Side-chain replacements in a minibinder against an actinomycete carrier domain

The binder covers a surface of helices and connecting loops on a carrier domain-containing protein from Actinomycetes. Methionine, isoleucine, phenylalanine and several leucines give this surface a largely nonpolar character, and among them lie two glutamates, an aspartate, an arginine and a few small polar residues.

The target sequence is: MTDRETLAGRQTPAGRETPAGDALDERFVELLRGVLPAAKRAEPITPDLDLKAAGLDSMATIELLLRLENAYRVTLPDSALNGRTFATPAAVWSAVEEQREA

The starting design is a helical minibinder of 80 residues: MAEQIEFLAEIVAALRDEYRASGGGNSPRTRRYRRAVQRNLRRFRRSIRRAARSEEDSPEMRRARRMFRQLEARLERIFQ

Co-folded model of the target and the binder:
């Protein structure tokens, strides 16, 4: 018996129920935490965190890119290599997810 | 195109500053970042060459190629 089920995936366990960005992959969060300053490594990484303000400088951005491409076996296109992509964790993750689903 | 070149230019400038701050040494961090920047510049060079073959020879494309060549030269000089 297969039930016709819609939107079942919209029910998430308790915790974060905010729409887009709340479901950041934990592996991704840990990779991102690893390139931020030590002062930020114990703090929660939210999808809308301002990465530049959190200390993601240009060198850390390249390190993050390398780690993400290796971990998720993707290659970000040249069009994604810009400040908007690396402005927030949600934007970075969106770029990674787009390549995984292509 | 200019947007991506500006992004890479900021990274090259930061790499220069990091290299100088490390005393021009052979730090593992600086070597790793150098390789990462070089890899991304090589990938981007291929994109520029592909765009040039598609007959897009606009003033913007010419500026982008010049900026990119200058950026490659700057990166090379950092490690001289």
């Amino acid at each position: 018996m297969t039930d016709r089920e819609t939107l079942a995936g919209r029910q998430t366990p308790a915790g974060r129920e905010t729409p887009a960005g709340d479901a950041l992959d934990e592996r991704f969060v840990e990779l991102l935490r690893g390139v931020l300053p030590a002062a930020k490594r114990a703090e929660p990484i939210t999808p809308d965190l301002d990465l530049k303000a959190a200390g993601l400088d240009s060198m850390a951005t390249i390190e993050l890119l390398l780690r993400l491409e290796n971990a998720y076996r993707v290659t970000l296109p040249d069009s994604a290599l810009n400040g908007r992509t690396f402005a927030t964790p949600a934007a970075v993750w969106s770029a990674v997810e787009e390549q995984r689903e292509a | 195109m200019a947007e991506q070149i500006e992004f890479l230019a900021e990274i090259v400038a930061a790499l220069r500053d990091e290299y100088r701050a490390s005393g021009g040494g052979n730090s593992p961090r600086t070597r790793r970042y150098r390789r990462a920047v070089q890899r991304n510049l090589r990938r981007f060079r291929r994109s520029i060459r592909r765009a040039a073959r598609s007959e897009e020879d606009s003033p913007e494309m010419r500026r982008a190629r010049r900026m990119f060549r200058q950026l490659e030269a700057r990166l090379e000089r950092i490690f001289q």

Every structure and every judgment about binding here is computed, and none comes from an experiment. Each variant makes one replacement in the working design, meaning the highest-ranked sequence so far, and is compared with it. Replacements are always in the binder, and target residues are identified as such.

Q4L, in the binder's first helix, ranks lower than the starting design. It exchanges a polar amide for a branched hydrocarbon. Neither sequence can be placed reliably on the target, so there are no contacts to explain the difference, and Q4 stays.

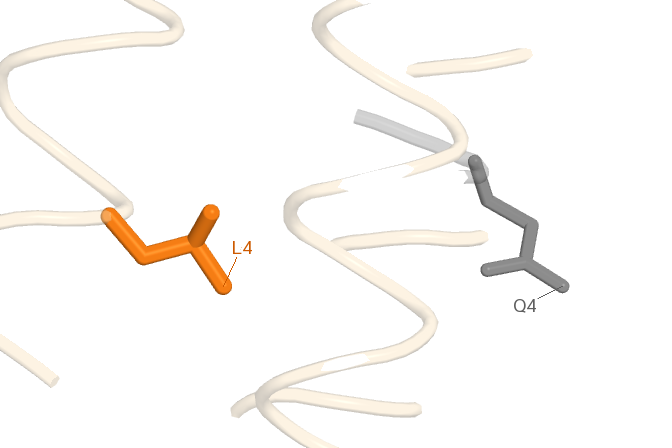
Q4L is shown with the old binder overlaid on the new pose, the old side chain in gray and the new in orange; target residues, blue in the close-ups, are too distant to appear here. In every panel, a dashed line is a polar contact in that particular model; some don't hold up in repeat predictions, and the text doesn't count them.

F44D, in the second helix, is expected to hurt. The binder's position is uncertain both before and after the change. Aspartate removes a large nonpolar surface and is a poor helix former, but whether either matters here is unclear, and the replacement is dropped.

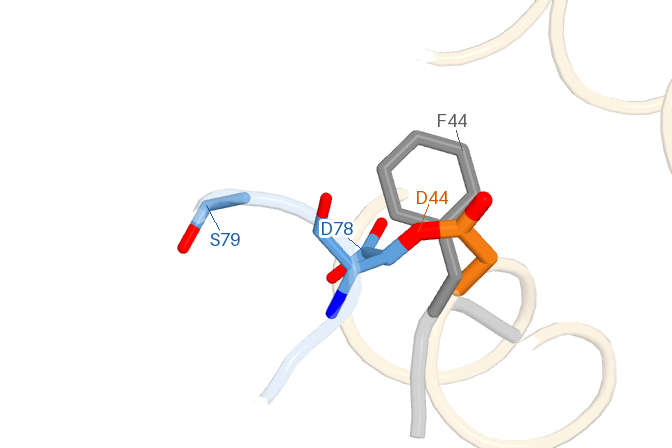
F44D appears beside target D78 and S79, with the old binder superimposed on the new pose.

With V37L, also in the second helix, the design ranks lower. Leucine is longer than valine and usually more at home in a helix, yet the binder still finds no dependable docking position. The cause of the decline is unresolved, and V37 remains.

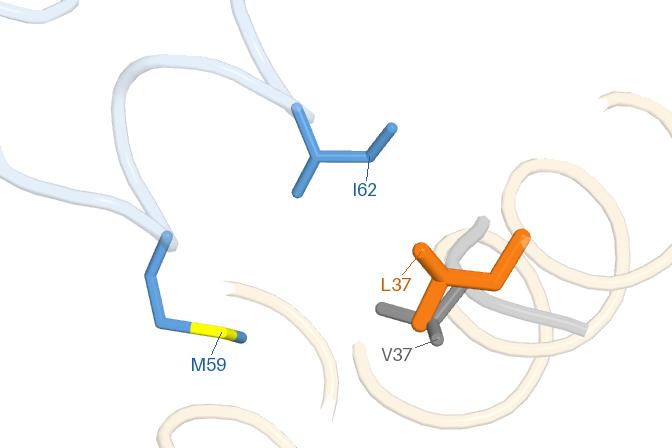
V37L is drawn with target M59 and I62.

Q4Y ranks below the working design. An aromatic ring at this first-helix position leaves the complex ill defined, as leucine does. Both results suggest that a more hydrophobic residue here is not enough to seat the starting binder.

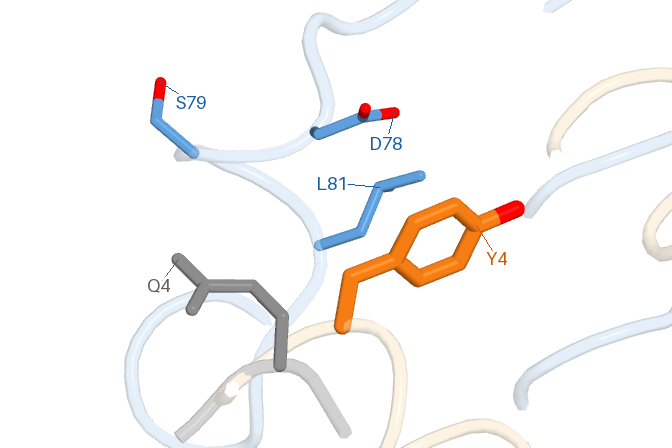
Q4Y is shown near target D78, S79 and L81.

R32N is expected to hurt as well. It replaces a long, positively charged side chain in the second helix with a short, neutral one. Losing positive charge could be unfavorable against an acidic target, though that is only an inference without a trustworthy model of either complex. R32 is kept.

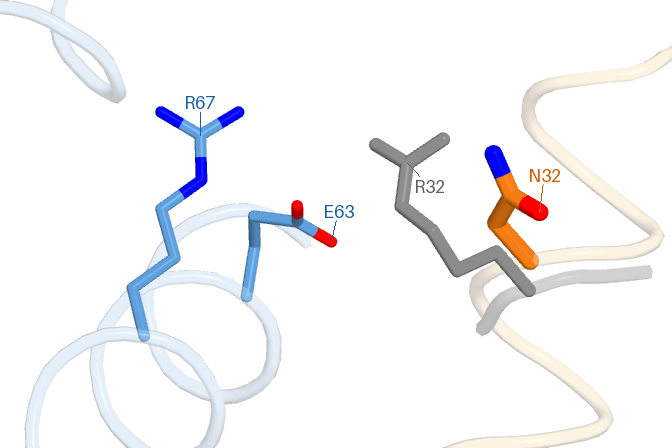
R32N appears with target E63 and R67.

E10D, in the first helix, ranks lower. The charge is preserved while the side chain loses a methylene group. Aspartate's weaker preference for helices may contribute, but neither version docks convincingly, and the starting sequence remains the working design.

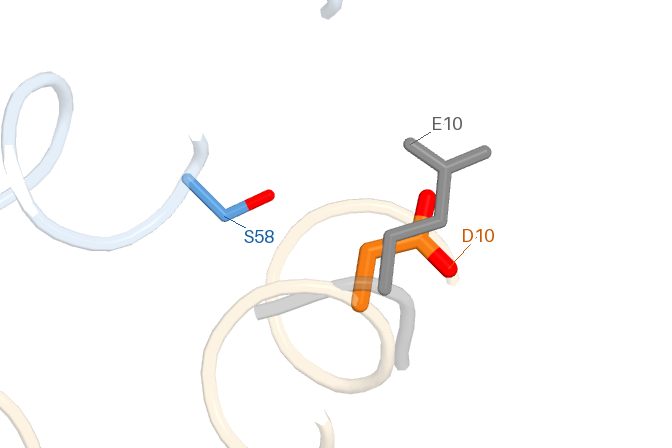
E10D is drawn next to target S58.

N40Y, in the second helix, ranks far higher. With asparagine the binder has no reliable placement, whereas with tyrosine it takes up a defined one. The ring lies against target L65 and L81, and the residue forms a hydrogen bond with target E69. Tyrosine probably suits this spot because it offers both a broad nonpolar face for the leucines and a hydroxyl for the nearby carboxylate, a combination that the short, polar asparagine cannot supply. N40Y enters the working design.

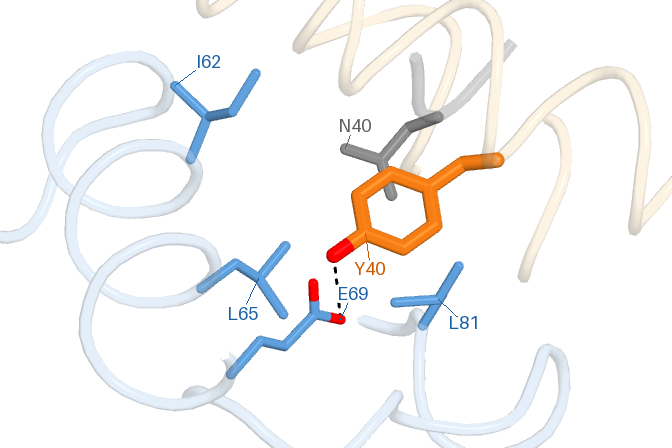
N40Y is shown among target I62, L65, E69 and L81.

F44D, now made with Y40 present, ranks about level with the working design. Binder F44 rests against target D78, and the aspartate keeps that contact while bringing two negative charges together. Elsewhere, binder Q4 gains a contact with target D78, which might offset some repulsion. The phenyl ring appears dispensable in this setting, and the contrast with the earlier F44D variant shows that a replacement's effect depends on the surrounding sequence. It is not carried forward.

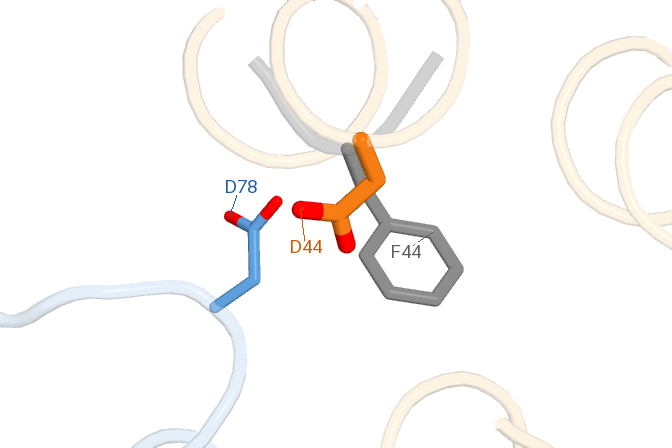
F44D is drawn alongside target D78.

Y33S, in the second helix, is expected to hurt. Binder Y33 spreads across target M59, I62, E63 and L66 and forms a hydrogen bond with that glutamate, while serine only grazes target M59 and I62. New contacts from binder Q4 to target L81 and from binder F7 to target G83 do not make up the difference. Serine has a hydroxyl too, but apparently lacks the reach and surface that the ring provides, so Y33 stays.

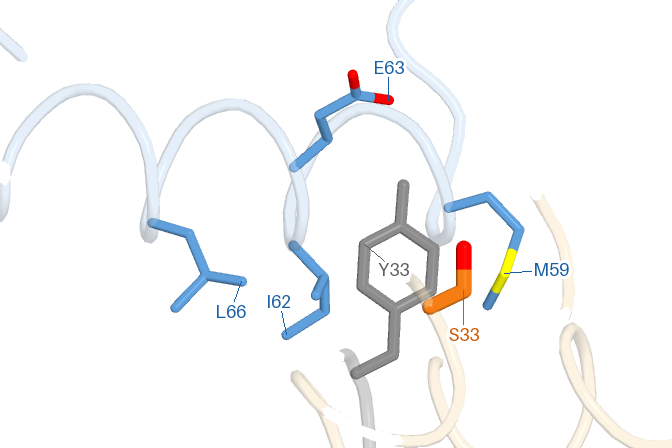
Y33S is shown facing target M59, I62, E63 and L66.

With A14N, in the first helix, the design ranks far lower. The alanine sits against target M59, and once it becomes asparagine the whole complex loses its well-defined arrangement. A likely reading is that the helix passes too close to the methionine to accommodate a larger, polar group. The working design keeps A14.

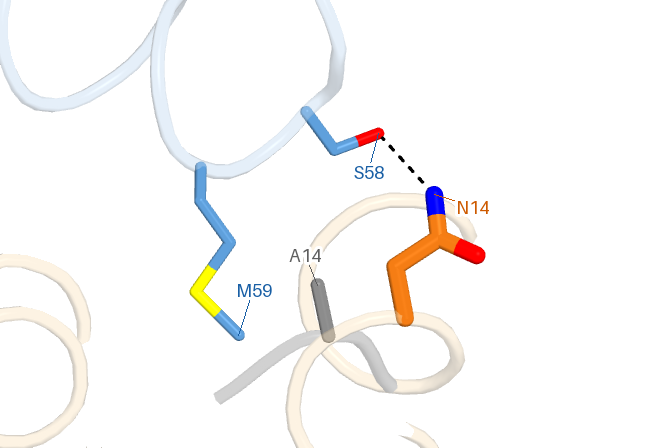
A14N appears with target S58 and M59.

Y33R ranks lower than the working design. Arginine retains the contact with target M59 and forms a salt bridge to target E63 in place of tyrosine's hydrogen bond, but it gives up target I62 and L66. Together with the serine result, this suggests that covering the nonpolar patch is central to the position's role, and that a complementary charge does not substitute for it. The replacement is set aside.

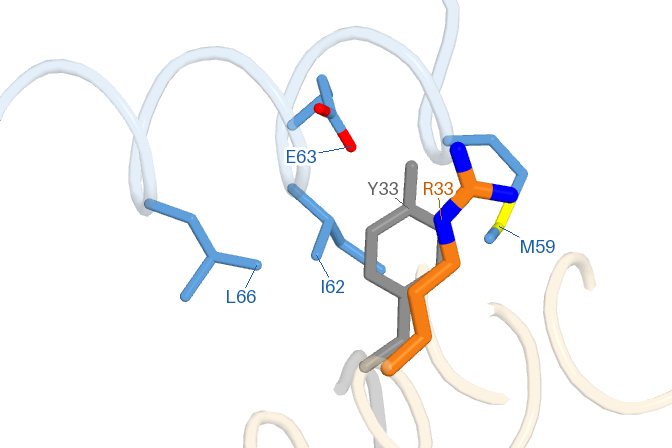
Y33R is drawn against target M59, I62, E63 and L66.

E55A, in a binder loop, is expected to help. Neither glutamate nor alanine makes a persistent contact with the target from here. Elsewhere, binder E18 comes to rest on target M59, and the salt bridge between binder R39 and target E69 disappears. Removing a negative charge may ease the approach to an acidic target or alter the loop's behavior, but the contacts do not establish a cause. The working design becomes N40Y+E55A.

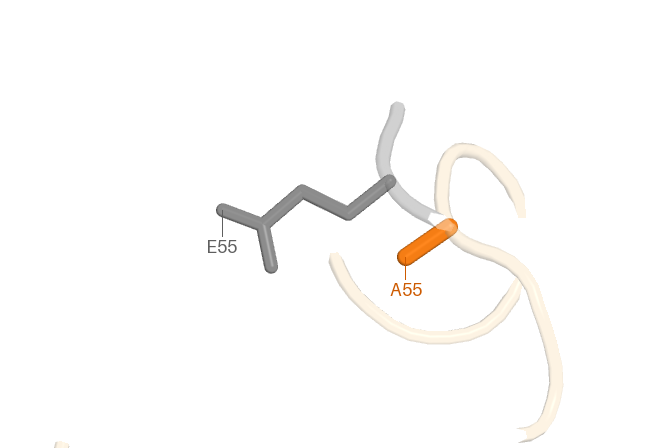
E55A is shown alone, with no target residue near enough to draw.

A14G lowers the ranking. Without the methyl group that meets target M59, the residue only brushes target S58 and M59. Binder E10 gains a backbone hydrogen bond to target S58 and binder I11 also reaches that serine, while binder Y33 loses its close fit against target E63. Glycine probably leaves a small gap and makes the helix more flexible. Since asparagine also ranks lower, alanine seems well matched to the available space, and it is retained.

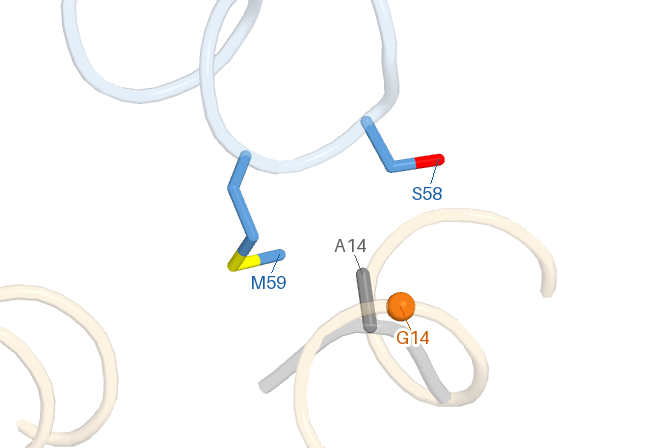
A14G is drawn beside target S58 and M59.

R43Y, in the second helix, is expected to hurt greatly. The arginine donates a hydrogen bond to the backbone of target L76 and pairs with the charge of target D78. Tyrosine does neither and leans on target T75 instead. The first helix also picks up contacts, with binder E3, Q4 and F7 meeting target N82, S79 and G83, respectively. These changes hint that a rigid, bulky ring beside the target loop nudges the binder into a less favorable position. R43 stays.

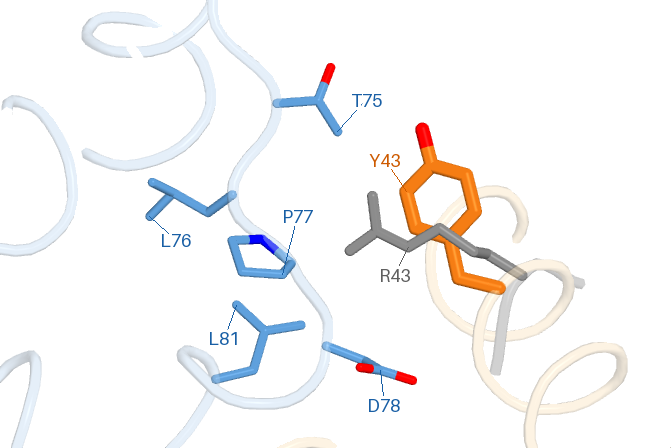
R43Y is shown with target T75, L76, P77, D78 and L81.

R43T leaves the ranking essentially unchanged. Threonine likewise gives up the hydrogen bond to target L76 and the salt bridge to target D78, keeping only a glancing contact with the aspartate. Meanwhile, binder R39 regains its salt bridge with target E69, which may compensate. Losing arginine's interactions is therefore unlikely to be the whole explanation for R43Y, and tyrosine's size or shape probably matters. With no gain from threonine, the working design keeps R43.

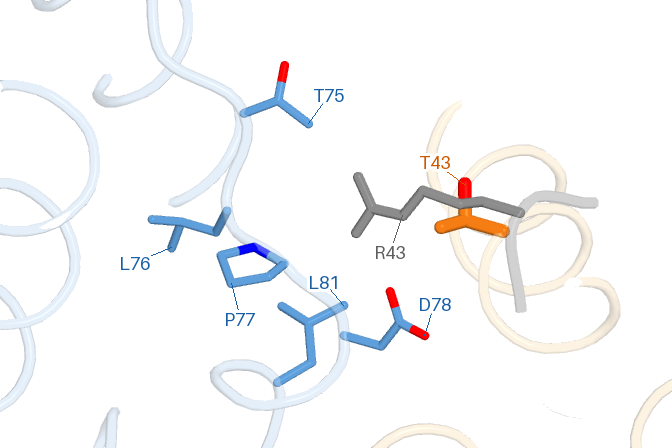
R43T appears beside target T75, L76, P77, D78 and L81.

F44L ranks higher. Leucine lies against target D78 just as phenylalanine does, while binder Q4 gains a contact with target L81 and binder E18 loses its contact with target M59. A smaller, helix-friendly side chain may let the binder settle more comfortably without the like charge that aspartate brings, although the unchanged local contact does not itself explain the gain. F44L is carried forward.

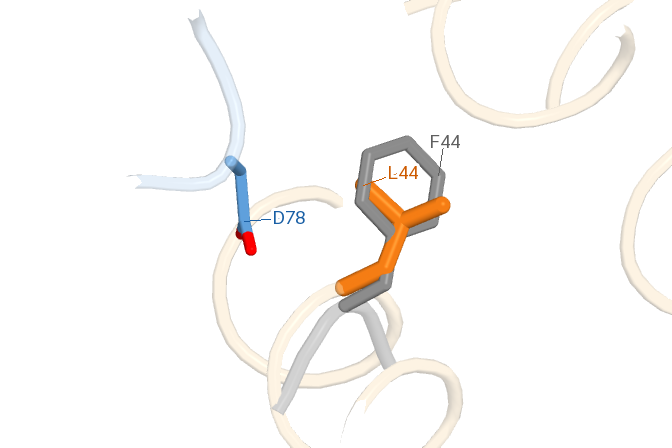
F44L is drawn next to target D78.

The best design overall is N40Y+F44L+E55A, which ranks far higher than the start and has a confidently predicted interface. Its sequence is: MAEQIEFLAEIVAALRDEYRASGGGNSPRTRRYRRAVQRYLRRLRRSIRRAARSAEDSPEMRRARRMFRQLEARLERIFQ

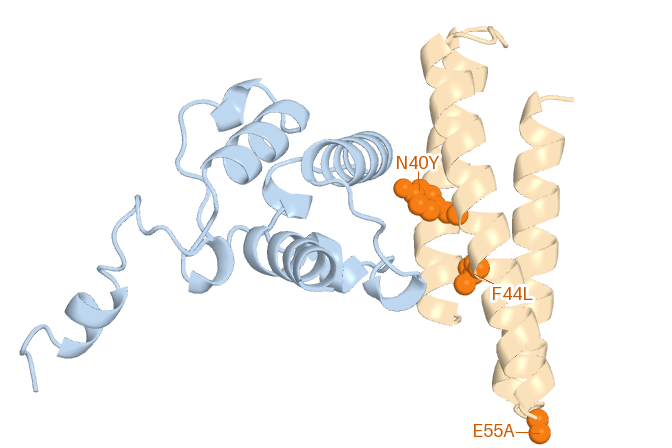
The whole complex is shown with the target in pale blue, the binder in pale orange and the side chains of N40Y+F44L+E55A as orange spheres.

Against this target, the predictions favor two helices that cover the nonpolar surface and offer polar partners to the charged residues around it. The clearest preferences are for tyrosine at binder position 40, spanning target L65 and L81 and bonding to target E69, and at position 33, covering target M59, I62 and L66 and bonding to target E63. At position 14, facing target M59, they favor small, nonpolar alanine. Beside target D78, leucine ranks best of the residues tried at position 44, and position 43 accepts arginine or threonine. Away from the interface, alanine is preferred to glutamate at position 55.

Other modelled contacts complete the interface, although no variant tests them in a reliably docked design. Binder F7 nestles among target T61, L81, N82 and F86, and binder I11, L15 and A36 meet target I62, M59 and L66, respectively. Salt bridges join binder E3 to target R84 and binder R32 to target E63, while binder Q4 and S47 form hydrogen bonds with target D78. The predictions argue against asparagine at position 40, serine or arginine at position 33, asparagine or glycine at position 14, and a bulky tyrosine at position 43.